The target is a Sel1 repeat family protein from Pseudomonadota.

Target sequence: MKNYAKNLVIAAALTGAACPVLADYQQGLTAYRGGDYATAMRQFSADAAKGSAPAQNDLGVMYEKGQGVPVNYEQAFNWYKKAADQGFAPAQTSLGYLYSEGLGVGRDYAQAMVWNRKAADQNFAQAMNNIGALYENGQGVPIDLTLAADWYRKAADLNSASAQTNLGFLYARGRGVAKDDAMAVSLYRKAAAQDFPLALNNLGFMTAEGRGTRQDFAAAAELYRKAAALKSGRAQMNLAKLYEEGKGVAQSNARALSILEESAKDGYKPAMRRLSQVYAKGELGQKVDLEKSRQWELKGL

Starting minibinder: MTEKERILEELELVLEKFGKFLEEFDPREIKRFERRFADDDDDDDDFDDDFFNNDEDFEDFKFMVKLIKRLLREL

All structures and binding outcomes here are computed predictions, not measurements.

The first design swaps Phe63→Tyr in the binder's third helix, where the phenylalanine rests against target Arg273, Glu297 and Leu301. The predicted effect on binding is a probable wash. Tyrosine still leans on target Arg273 and Leu301 but no longer on Glu297, suggesting that either ring fits and the hydroxyl adds little in this setting. The starting sequence remains the template, the best design so far and the base for the next swaps.

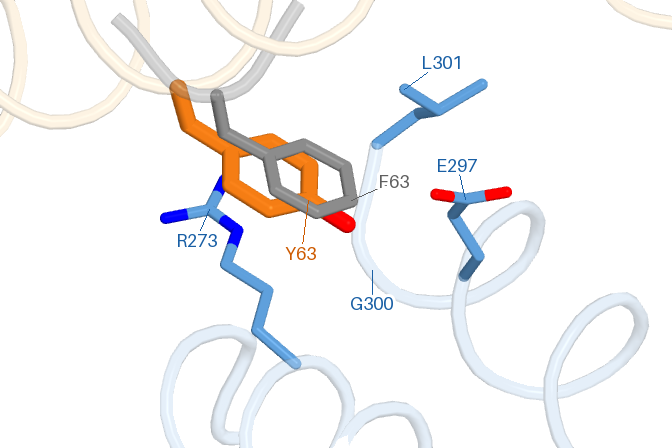
Phe63→Tyr, with the old side chain gray, the new one orange, and target Arg273, Glu297, Gly300 and Leu301 blue. Here and below, any dashes link polar atoms that lie close in one sampled model; the text follows the consensus of the predictions, so the two can differ.

The next design combines Arg6→Glu and Lys17→Trp in the first helix with Asp50→Trp in the binder's acidic loop. Arg6 lies against the similarly charged target Arg294, Lys17 touches target Leu301, and Asp50 has a backbone hydrogen bond to target Arg234. The computed effect on binding is strongly unfavorable, and the swaps are dropped. The binder cannot be placed reliably on the target, so no contacts show which swap is responsible.

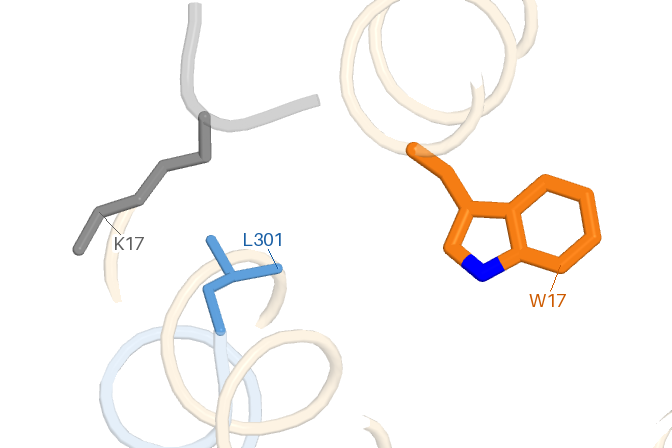
Lys17→Trp beside target Leu301, with the variant overlaid on the template's pose.

Glu24→Pro, at the end of the first helix, comes with the loop swaps Asp50→Glu and Phe51→Gln. Glu24 grazes target Arg107, and Asp50 has its backbone bond to target Arg234. Phe51 nestles against target Phe205, Asn238 and Lys241, with a backbone hydrogen bond to Asn201. Following these swaps, the target is expected to be bound far worse than by the template, which stays. Both backbone bonds survive, and Pro24 adds one to target Arg107. Gln51 touches target Phe205 and hydrogen-bonds to Asn238, but loses Lys241. A polar side chain may be a poor partner for the target's aromatic ring, though the three effects cannot be separated.

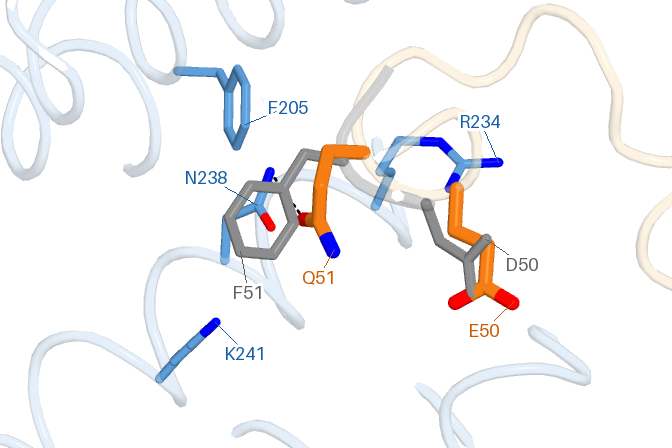
Phe51→Gln and Asp50→Glu with target Phe205, Arg234, Asn238 and Lys241.

Lys17→Ile changes a first-helix residue that lies against target Leu301. The thing to know about this swap is that it is predicted to leave the interaction about where it was. Isoleucine touches the same leucine, while binder Glu10 stops packing against target Arg294. Lysine's carbon chain may already supply what this contact needs, and the template keeps it.

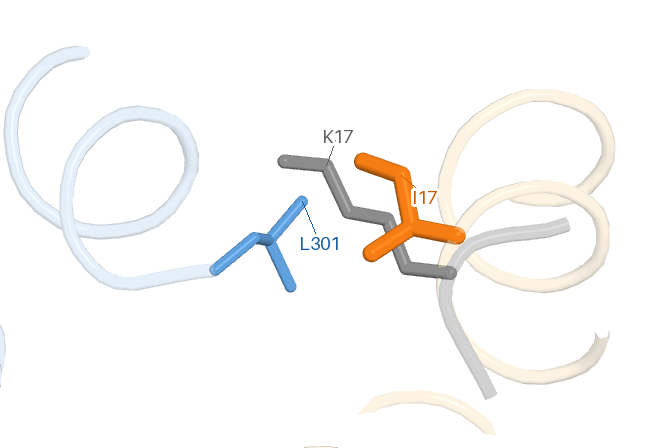
Lys17→Ile next to target Leu301.

Glu10→Asp shortens a first-helix side chain that lies along target Arg294 and forms a salt bridge with it. With this swap, modelled binding appears enhanced. Aspartate preserves both interactions and also touches target Leu298. Holding the same charge on a shorter arm plausibly lets the helix sit more snugly. This design becomes the template.

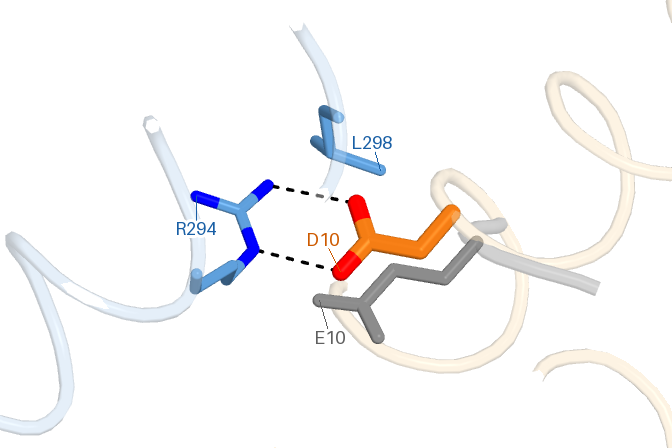
Glu10→Asp with target Arg294 and Leu298.

The next design makes Arg6→Lys, Phe52→Tyr and Phe63→Asn. In the template, Arg6 lies against target Arg294 and pairs with Glu291. The loop's Phe52 contacts target Phe169, Ala172 and Phe205, while Phe63 covers target Arg273, Glu297 and Leu301. The prediction for binding is a probable impairment, and a large one, so the template stands. No dependable bound arrangement emerges. Putting a hydroxyl into a nonpolar patch or removing the ring at binder position 63 could each be costly, but neither is tested alone.

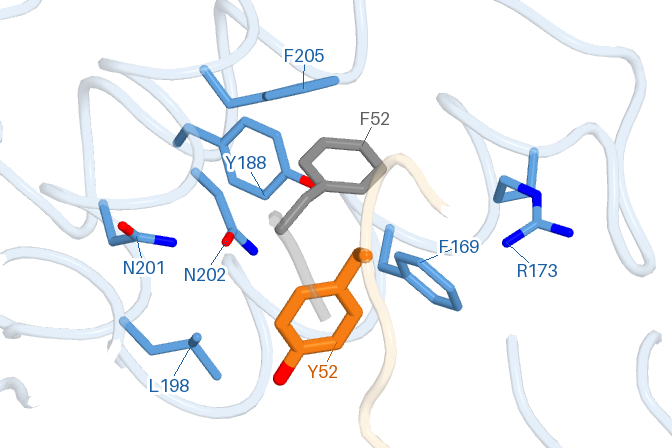
Phe52→Tyr overlaid on the template's pose, among target residues including Phe169, Tyr188, Asn202 and Phe205.

Phe47→Tyr, Pro51's introduction by Phe51→Pro, and Asn53→Gly all fall in the acidic loop. In the template, Phe51 rests on target Phe205, and the other two have no lasting contact. The effect on binding is computed to be favorable. The binder shifts its position, and Pro51 keeps the contact with target Phe205 while making backbone hydrogen bonds to Asn201 and Asn238. Tyr47 brushes target Arg274 and Gln277, Gly53 brushes target Arg234, and binder Glu56 gains a hydrogen bond to target Tyr268. Proline restricts a backbone and glycine permits unusual turns, so together they may help the loop fit, although no single swap can be credited. All three enter the template.

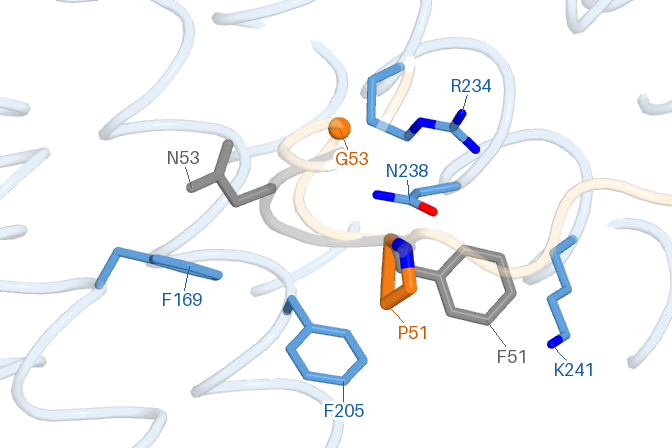
Phe51→Pro and Asn53→Gly with target Phe169, Phe205, Arg234, Asn238 and Lys241.

Arg6→Gln removes the first helix's positive charge beside target Arg294. After this swap, the target is predicted to be bound about as well as by the template. Glutamine keeps the contact without the like-charge pairing, and binder Glu24 gains a backbone hydrogen bond to target Arg107. The repulsion apparently costs little, and Arg6 stays.

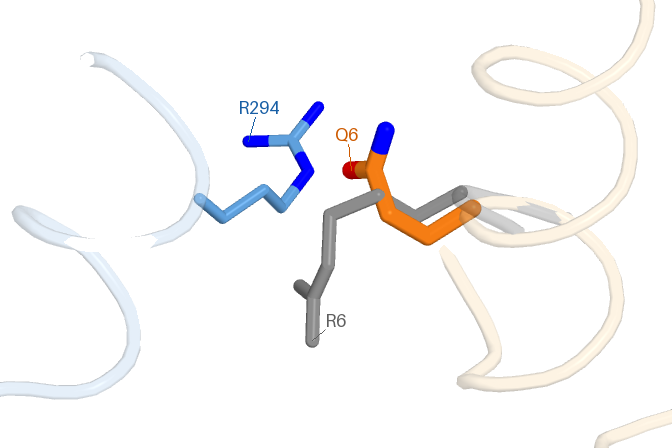
Arg6→Gln beside target Arg294.

Asp44→Ala and Pro51→Arg in the loop accompany Arg70→Met in the third helix. Asp44 has no regular partner, Pro51 engages target Asn201, Phe205 and Asn238, and Arg70 forms a salt bridge with target Glu297. This combination is predicted to weaken the interaction greatly and is not kept. The binder's placement is too uncertain to read contacts from. Methionine cannot form the salt bridge and arginine lacks proline's rigidity, so either might contribute.

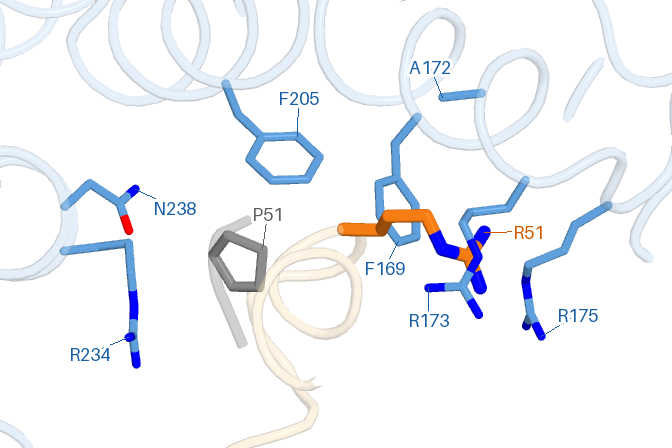
Pro51→Arg overlaid on the template's pose, near target residues including Phe169, Arg173, Phe205 and Arg234.

Asp46→Glu lengthens a loop residue that has no consistent contact with the target. In its presence, computed binding appears unaffected. Glutamate only skims target Gln277, probably too lightly to matter, and the template is unchanged.

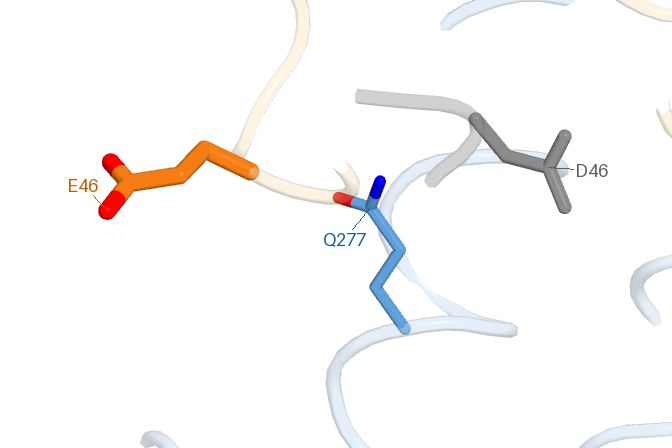
Asp46→Glu near target Gln277, with the old binder overlaid on the new pose.

Another design joins Val14→Ala in the first helix, Asp49→Pro in the loop and Phe63→Tyr in the third helix. Val14 touches target Leu301, Asp49 has no stable partner, and Phe63 sits against target Arg273, Glu297 and Leu301. The modelled result for binding is a probable improvement. Ala14 still reaches target Leu301, and Pro49 settles against target Arg234. Tyr63 contacts target Arg273 and Leu301 and hydrogen-bonds to the backbone of Glu297.

Elsewhere, binder Asp46 and Asp50 gain salt bridges to target Lys281 and Arg173 respectively, and binder Tyr47 meets target Pro270, while binder Asp48 loses a bridge to target Arg234. Since Phe63→Tyr alone makes little difference in the starting sequence, reshaping of the loop by proline is a plausible but unproven explanation. All three swaps pass into the template.

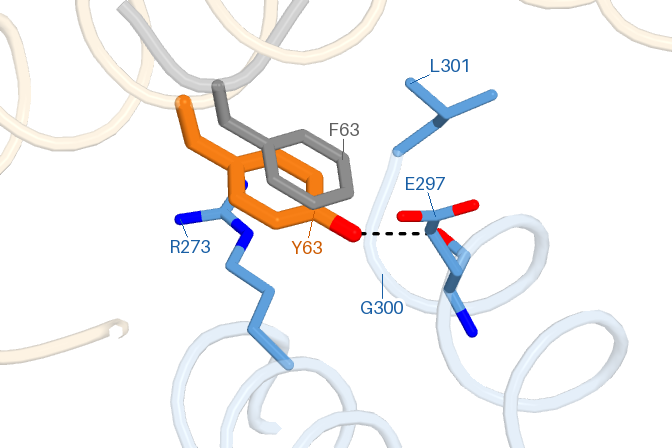
Phe63→Tyr with target Arg273, Glu297, Gly300 and Leu301.

Phe25→Tyr, just after the first helix, is tried with Asp46→Glu and Tyr47→Gln in the acidic loop. Phe25 makes no lasting contact, Asp46 pairs with target Lys281, and Tyr47 lies across target Pro270, Arg273 and Arg274. The predicted effect on binding is unfavorable, so the template holds. Tyr25 grazes target Arg107 and Glu46 keeps the salt bridge, but Gln47 finds no steady partner. Binder Gly53 loses its backbone bond to target Asn202 and binder Met64 leaves target Leu301, although Tyr63 picks up target Gly300. Losing the broad ring at binder position 47 seems the likeliest cause.

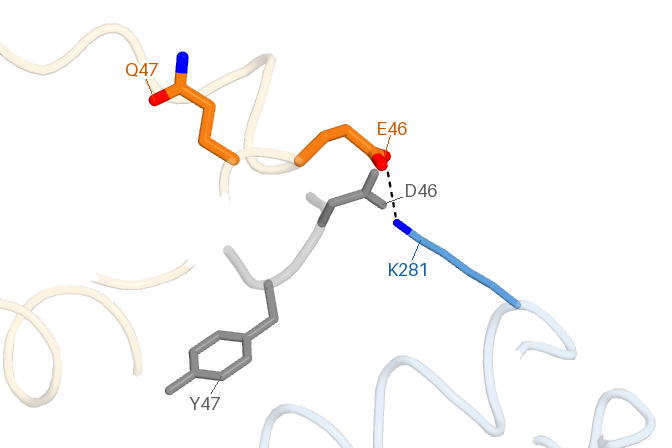
Tyr47→Gln and Asp46→Glu with target Lys281, the old binder overlaid on the new pose.

Asp46→Glu is then made alone, in a template where the aspartate pairs with target Lys281. With this swap, the target is expected to be bound about as well as before, and Asp46 stays. Glutamate forms the same salt bridge, so either length seems to serve. This also points to the other two swaps as the source of the previous design's decline.

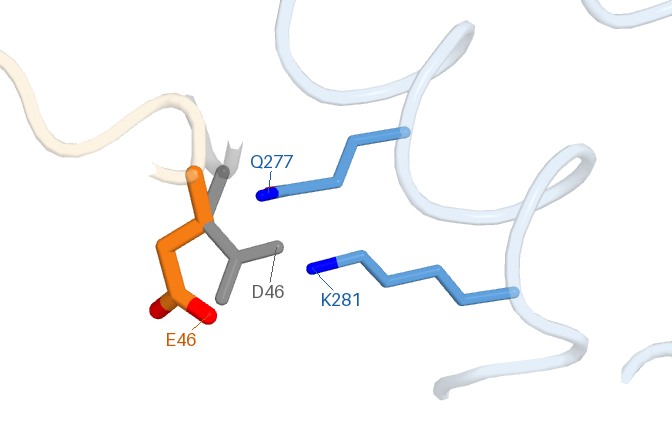
Asp46→Glu with target Gln277 and Lys281.

Leu13→Trp, Arg32→Leu and Pro49→Asn alter the first helix, second helix and acidic loop. Leu13 sits against target Leu298 and Leu301, Arg32 against target Ile143, and Pro49 against target Arg234. Together, the swaps are predicted to weaken the interaction, and they are dropped. Trp13 retains only target Leu298, and neither Leu32 nor Asn49 holds a contact. Binder Asp46 loses its salt bridge and Tyr47 slips off target Pro270 and Arg273, while binder Tyr63 gains target Gly300. These losses fit the idea that Pro49 organizes the loop, though the other swaps may share the blame.

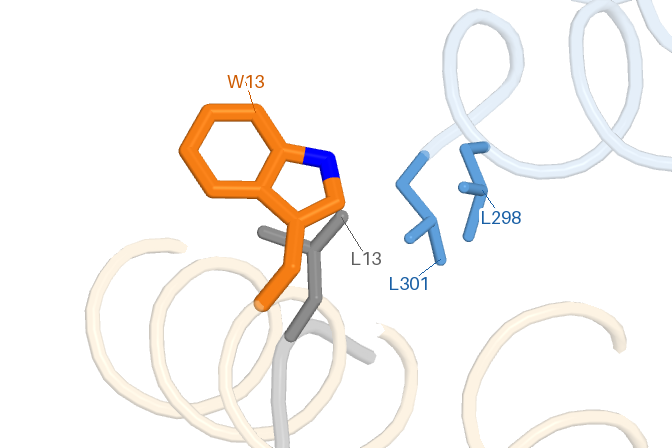
Leu13→Trp with target Leu298 and Leu301.

The best design overall carries Glu10→Asp, Val14→Ala, Phe47→Tyr, Asp49→Pro, Phe51→Pro, Asn53→Gly and Phe63→Tyr. It is predicted to bind far better than the starting minibinder, and its interface is modelled with confidence.

Final sequence: MTEKERILEDLELALEKFGKFLEEFDPREIKRFERRFADDDDDDDDYDPDPFGNDEDFEDFKYMVKLIKRLLREL

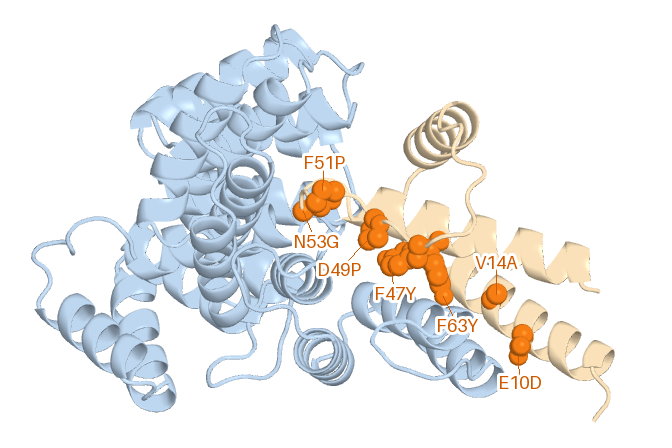
The whole final complex, with the target pale blue, the binder pale orange and side chains that differ from the start as orange spheres.

Against this target, the predictions favor a binder loop that combines rings with acidic side chains. Tyr47 covers target Pro270, Arg273 and Arg274, while Pro49 and Pro51 meet target Arg234 and Phe205. Phe52, followed by Gly53, occupies the patch around target Phe169, Tyr188, Phe205 and Met206. Acids at binder positions 46 and 50 pair with target Lys281 and Arg173. Most of the loop evidence comes from grouped swaps, so it supports the combination more firmly than any one residue.

On the binder's helices, the predictions favor a short acid at position 10 against target Arg294. The best design also surrounds target Leu301 with Leu13, Ala14, Met64, Leu67 and an aromatic ring at 63, and keeps salt bridges from Asp60 and Arg70 to target Arg273 and Glu297. Glutamine at binder position 6, isoleucine at 17 and glutamate at 46 appear tolerated. The predictions disfavor combinations that replace the rings at 47, 49, 51 or 63 with flexible polar side chains, or that put tryptophan at 13, 17 or 50.